The site considered here, a largely helical face of a HEPN domain-containing protein, poses a problem of mixed chemistry. Leucine, isoleucine and phenylalanine side chains lie among lysines, arginines and glutamates, so a binder must cover nonpolar surface without burying charges that lack a partner.

Target sequence: MDNSLLDYCNEMASITSSYPDLQNRNIVGRAYYHAFHHAKFHLDSRLDWIQTTTKGGVHMQLYSKLKGYDKEVSSITKLNAEKLYSKLNALKKLRTRADYKLESVITKEIANFSIEESKRISELFIEI

Starting nanobody (VHH) sequence: EVQLVESGGGLVQAGGSLRLSCVASGIFSDDIFLAWYRQPPGNERDWVATIFDGQTRYADSVKGRFTVSRDNAKNTLYLQMNSLEPEDTATYYCWDFDRKIWGQGTLVTVSS

Residues are numbered sequentially along each chain, not by an antibody scheme. All structures and effects on binding are computational predictions, not measurements.

At the start, binder Phe33 in CDR1 and Thr50 and Phe52 in CDR2 gather around target Phe113, while binder Asp53 and Asp98 pair with target Lys93 and Arg97, respectively. Each trial makes several replacements in the template, the best design so far, which is initially the starting nanobody.

## Trial 1: positions 33 and 56

Relative to the template, Phe33Leu/Thr56Asn is predicted to bind far worse. Binder Phe33 lies against target Leu94, Ile110 and Phe113, and the backbone of Thr56 in CDR2 hydrogen-bonds to target Arg120. Leucine may cover the nonpolar patch less fully, but the variant has no reliable pose in which to check this.

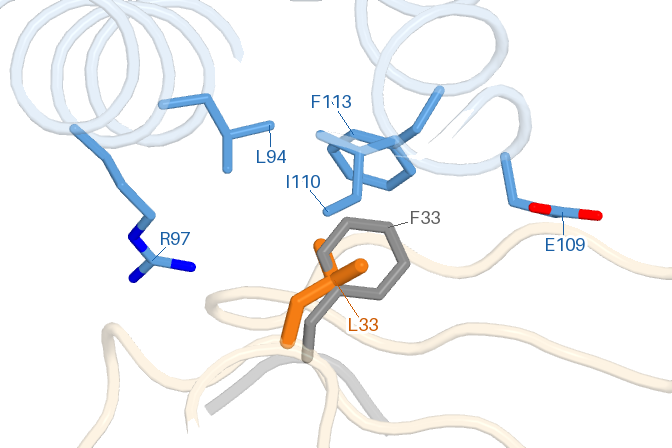
Phe33Leu near target Leu94, Ile110 and Phe113, with the old side chain gray, the new one orange and target residues blue. Each close-up shows one of several predicted models, with close polar atoms joined by dashes; the discussion ignores those that don't recur across predictions.

## Trial 2: positions 31, 33 and 56

For Asp31Leu/Phe33Tyr/Thr56Arg, the prediction is much weaker binding. In the template, the backbone of Asp31 in CDR1 hydrogen-bonds to target Arg97. The variant cannot be placed with confidence, although removing an acid and adding an arginine near basic target residues could be unfavorable, as could burying a hydroxyl.

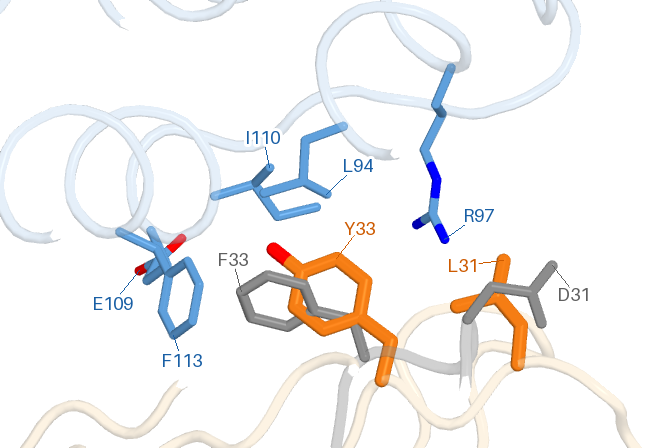
Phe33Tyr and Asp31Leu laid onto the template's pose, near target Leu94, Arg97 and Phe113.

## Trial 3: positions 31 and 56

When Asp31Gln/Thr56Tyr is modelled, the complex is destabilized. Both original residues bond to the target through backbone atoms, which any replacement retains. With the new pose uncertain, the contacts do not explain the loss.

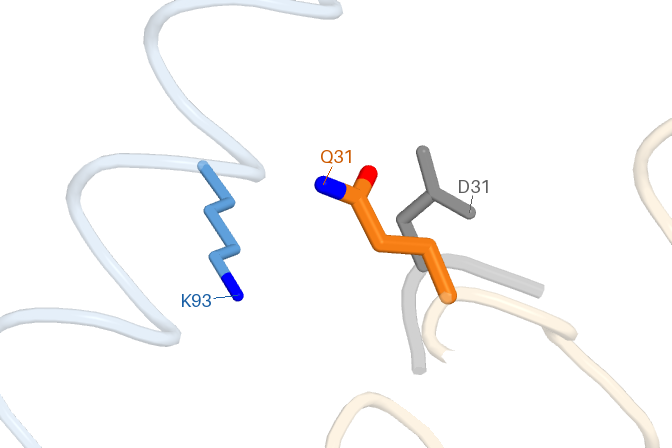
Asp31Gln near target Lys93.

## Trial 4: positions 31, 53 and 97

Asp31Ala/Asp53Glu/Phe97Leu is expected to bind about as well as the template, which stays unchanged. Binder Ala31 keeps the backbone bond to target Arg97, and Glu53 in CDR2 keeps the salt bridge to target Lys93. In CDR3, Leu97 touches target Glu109 and Ile110 where phenylalanine touches Thr107 and Glu109. Preserving the main interactions plausibly accounts for the even result.

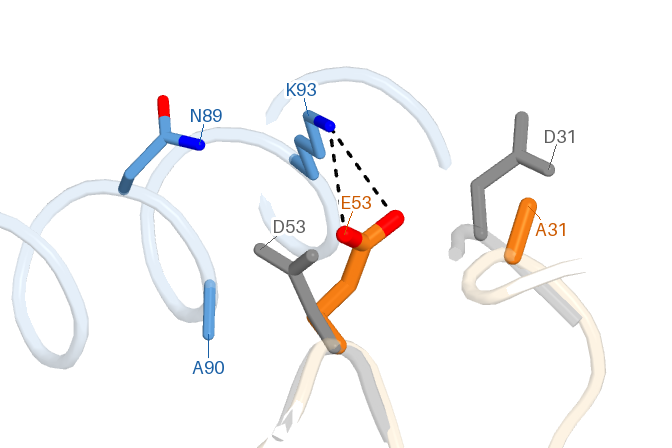
Asp53Glu and Asp31Ala near target Asn89, Ala90 and Lys93.

## Trial 5: positions 50 and 52

The computed verdict on Thr50Val/Phe52Met is far worse binding. Binder Thr50 rests on target Phe113, while the Phe52 ring spans target Ala90, Lys93, Leu94 and Phe113. No dependable pose emerges, which suggests that hydrophobic character alone is insufficient in this part of CDR2.

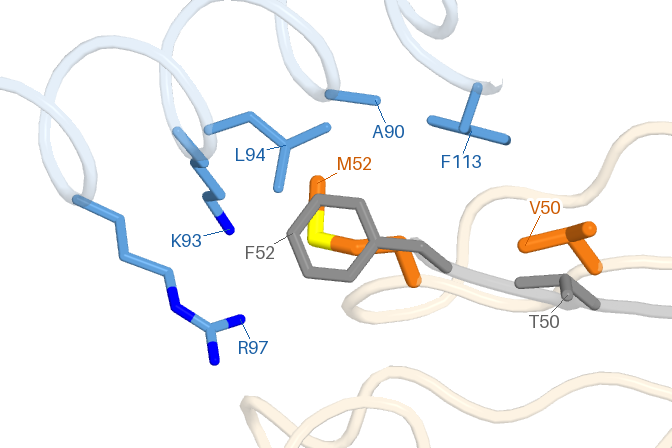
Phe52Met and Thr50Val near target Ala90, Lys93, Leu94 and Phe113.

## Trial 6: positions 33 and 55

Modelling Phe33Leu/Gln55Ser gives a less stable complex. Binder Leu33 no longer reaches target Leu94. In CDR2, Ser55 hydrogen-bonds to target Glu117 instead of Lys87 and gives up glutamine's contact with target Phe113. New polar contacts, including a salt bridge from binder Arg57 to target Glu116, apparently fail to repay the lost packing.

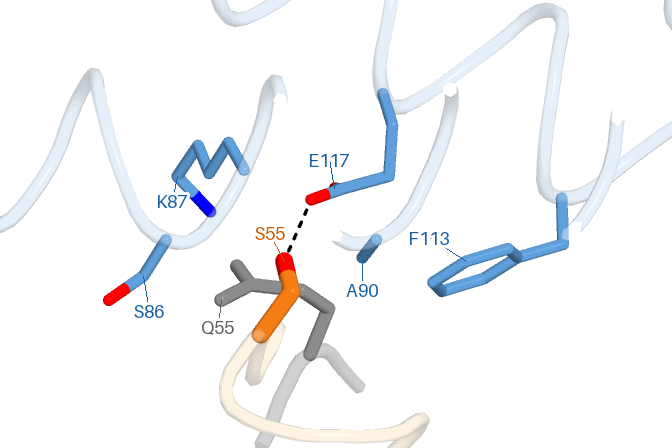
Gln55Ser near target Lys87, Phe113 and Glu117.

## Trial 7: positions 52 and 56

Compared with the template, Phe52Arg/Thr56Tyr is predicted to bind much more weakly. Its pose is unresolved. Arginine would put a positive charge beside target Lys93 and Leu94, where the template has an aromatic ring, but Tyr56, also present in trial 3, may share responsibility.

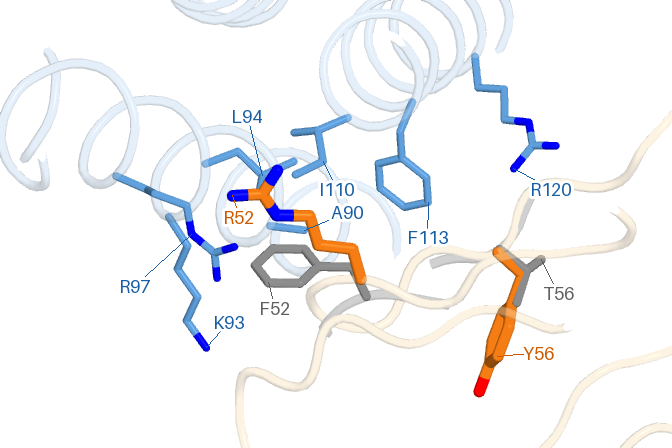
Phe52Arg and Thr56Tyr laid onto the template's pose, near target Lys93, Leu94, Phe113 and Arg120.

## Trial 8: positions 55, 57 and 98

For Gln55Leu/Arg57Asn/Asp98Phe, the prediction is better binding, and the variant becomes the template. Binder Leu55 loses the hydrogen bond to target Lys87 but still lies against Lys87, Phe113 and Glu117, and adds Ala90. In CDR3, Phe98 trades the salt bridge with target Arg97 for packing against Arg97 and Ile110. Asn57 in CDR2 only grazes the helix on which arginine rests in the starting design. Added nonpolar burial seems to outweigh the lost polar bonds.

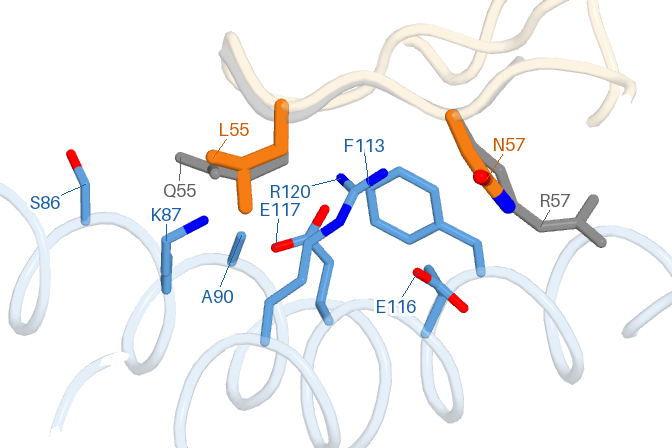
Gln55Leu and Arg57Asn near target Lys87, Ala90, Phe113 and Glu116.

## Trial 9: positions 29 and 54

When Ser29Asp/Gly54Ile is modelled, the complex is stabilized, and both replacements are carried forward. Ile54 in CDR2 meets target Ser86 and Lys87, where glycine makes no lasting contact, and neighboring binder Leu55 now reaches target Leu91. Position 29 in CDR1 stays off the target, so isoleucine is the likelier contributor. Some contacts lapse, including a salt bridge between binder Asp31 and target Lys93.

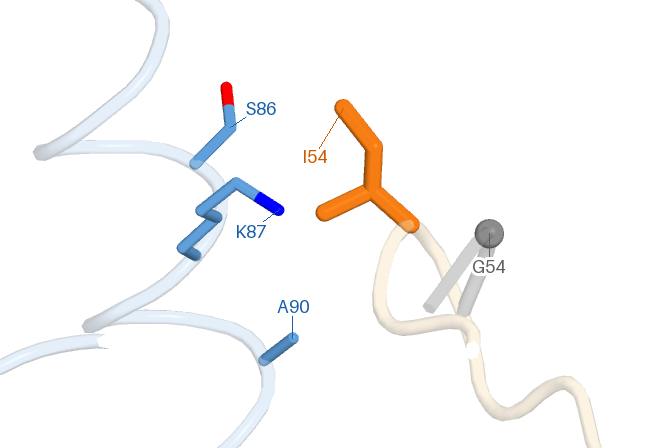
Gly54Ile near target Ser86, Lys87 and Ala90.

## Trial 10: positions 31 and 53

Relative to the new template, Asp31Tyr/Asp53Tyr is expected to bind far worse. Binder Tyr53 lies against target Ala90 and Lys93 but cannot form aspartate's salt bridge, and position 31 remains marginal. Leaving target Lys93 unpaired is a likely cost, perhaps compounded by binder Lys63 approaching the like charge of target Arg120.

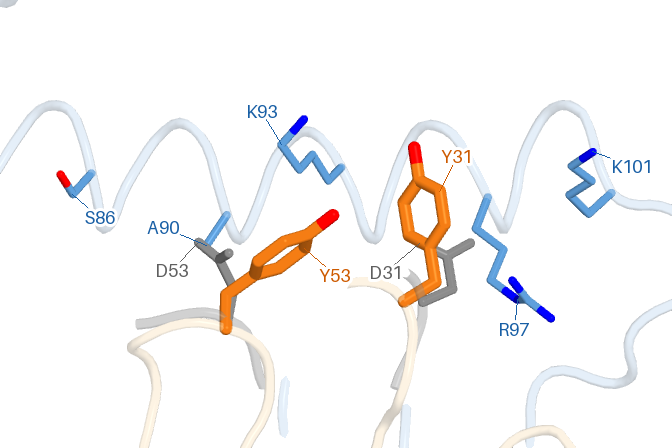
Asp53Tyr and Asp31Tyr near target Ala90, Lys93 and Arg97.

## Trial 11: positions 32 and 97

The computed verdict on Ile32Asn/Phe97Tyr is better binding, so both replacements join the template. Position 32 in CDR1 has no persistent target contact before or after, and binder Tyr97 covers target Glu109 and Ile110 just as phenylalanine does. The gain may be indirect, since binder Asp31 recovers its salt bridge to target Lys93 and Lys100 in CDR3 meets target Val105.

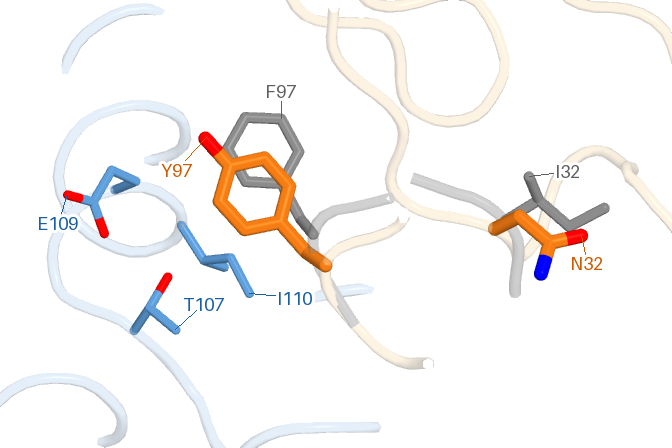
Phe97Tyr and Ile32Asn with target Thr107, Glu109 and Ile110.

## Trial 12: positions 33, 53 and 98

Modelling Phe33Met/Asp53Glu/Phe98Leu strongly destabilizes the complex. Binder Met33 and Glu53 keep their predecessors' partners, but Leu98 loses hold of target Arg97 and Ile110, and binder Asp31 loses its salt bridge. Since Glu53 is tolerated in trial 4, removal of the rings is the more probable cause.

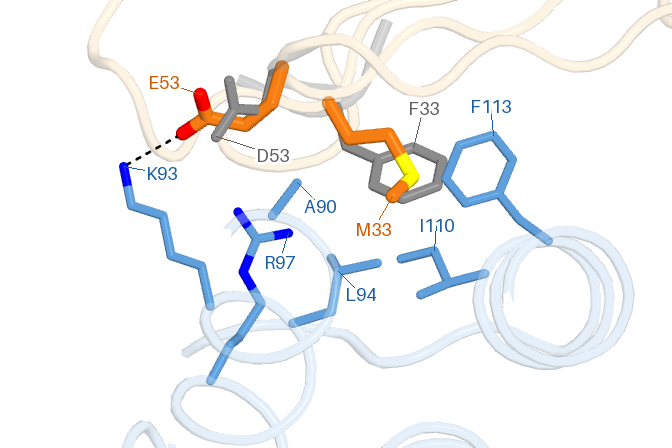
Phe33Met and Asp53Glu near target Lys93, Leu94, Ile110 and Phe113.

## Trial 13: positions 33, 54 and 97

Against the template, Phe33Tyr/Ile54Val/Tyr97Lys is predicted to bind far worse. Binder Tyr33 and Val54 retain the earlier contacts, and Lys97 even adds a salt bridge to target Glu109, although binder Lys100 leaves target Val105. These contacts hardly explain so large a loss; a hydroxyl pressed into the nonpolar patch is one possibility.

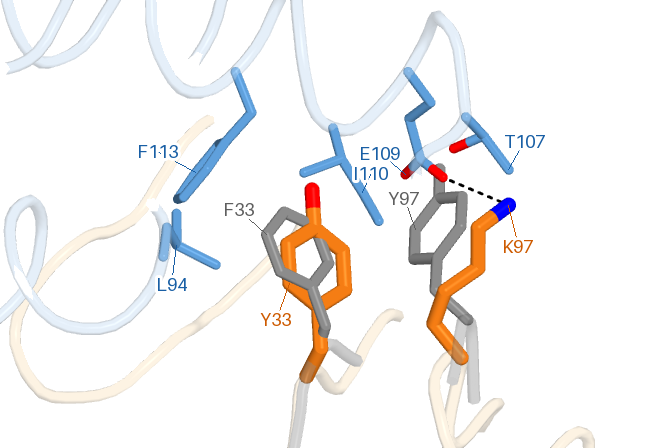
Phe33Tyr and Tyr97Lys near target Leu94, Glu109, Ile110 and Phe113.

## Trial 14: positions 30 and 55

For Asp30Gly/Leu55Pro, the prediction is much poorer binding. Asp30 in CDR1 only brushes target Lys93, whereas binder Leu55 nestles among target Lys87, Ala90, Leu91, Phe113 and Glu117. Proline could shrink that contact and distort CDR2, and glycine could loosen CDR1, but there is no trustworthy pose to inspect.

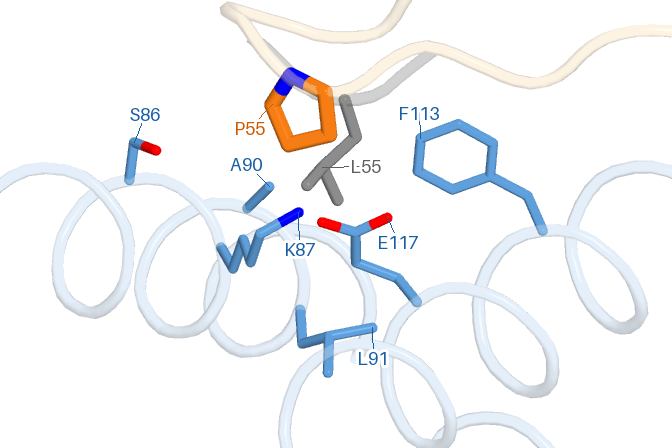
Leu55Pro near target Lys87, Ala90, Leu91 and Phe113.

## Trial 15: positions 33 and 98

When Phe33Ile/Phe98Asp is modelled, the complex is greatly destabilized. Binder Ile33 touches target Arg97 and Ile110 but misses Leu94 and Phe113. Binder Asp98 restores the original salt bridge to target Arg97 at the expense of packing on Ile110. The ion pair appears unable to make up for the uncovered nonpolar surface.

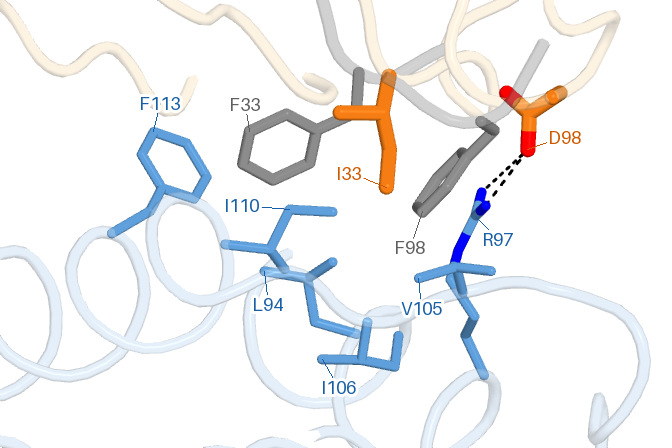
Phe33Ile and Phe98Asp near target Leu94, Arg97, Ile110 and Phe113.

## Trial 16: positions 50, 55 and 98

Relative to the template, Thr50Ile/Leu55Ile/Phe98Gln is expected to bind far more weakly. No convincing pose is found. Extra bulk at binder position 50 and altered branching at 55 may crowd target Phe113, while glutamine removes the ring that covers target Arg97 and Ile110.

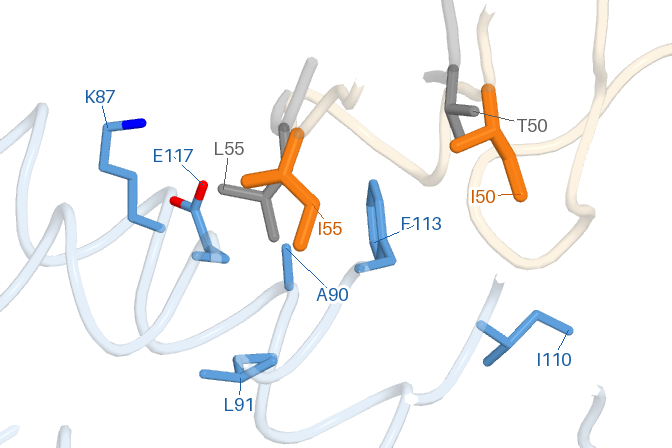
Leu55Ile and Thr50Ile near target Lys87, Leu91 and Phe113.

## Trial 17: positions 57, 98 and 100

The computed verdict on Asn57Arg/Phe98Asp/Lys100Arg is worse binding. Binder Arg57 and Asp98 form salt bridges with target Glu116 and Arg97, but Arg57 also approaches the positive charge of target Arg120. Binder positions 97 and 98 both leave target Ile110, Asp31 loses its salt bridge, and Arg100 scarcely reaches target Val105. The new ion pairs seem worth less than the contacts they displace.

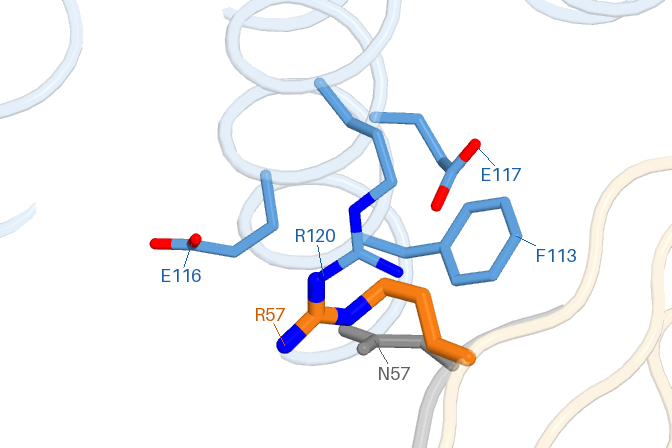
Asn57Arg near target Phe113, Glu116, Glu117 and Arg120.

## What the target asks of a binder

The best design is the template from trial 11, carrying Ser29Asp/Ile32Asn/Gly54Ile/Gln55Leu/Arg57Asn/Phe97Tyr/Asp98Phe. It is predicted to bind far better than the starting nanobody, with a confidently modelled interface.

Final sequence: EVQLVESGGGLVQAGGSLRLSCVASGIFDDDNFLAWYRQPPGNERDWVATIFDILTNYADSVKGRFTVSRDNAKNTLYLQMNSLEPEDTATYYCWDYFRKIWGQGTLVTVSS

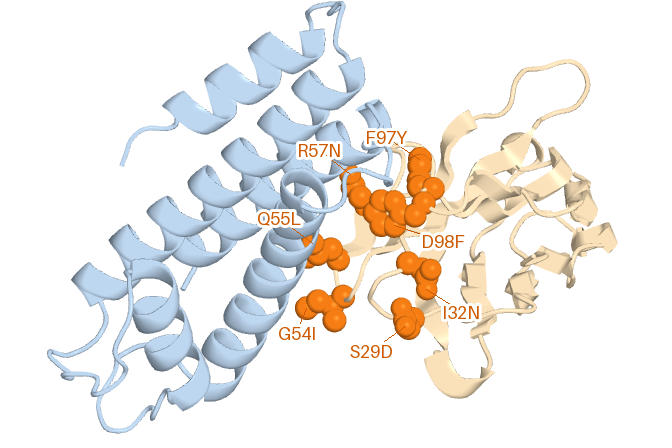
The final complex, with the target pale blue, the binder pale orange and side chains that differ from the start as orange spheres.

The predictions favor an aromatic core, with binder Phe33 and Phe52 covering the patch formed by target Leu94, Ile110 and Phe113, and Thr50 of the binder alongside. They favor extending that core with aliphatic residues in CDR2, Ile54 and Leu55, near target Lys87, and with rings in CDR3, Tyr97 and Phe98, over target Ile110. At the rim, the preferred design offers acids at positions 31 and 53 to target Lys93 and keeps Thr56, whose backbone bonds to target Arg120. Because replacements always come in groups, these individual preferences are inferences.

The predictions disfavor shrinking or hydroxylating the side chain at binder position 33, removing the rings at 52 or 98, replacing Thr56, and bringing positive charge toward target Arg120. Despite its many charged residues, this site does not appear to reward salt bridges gained at the cost of nonpolar packing.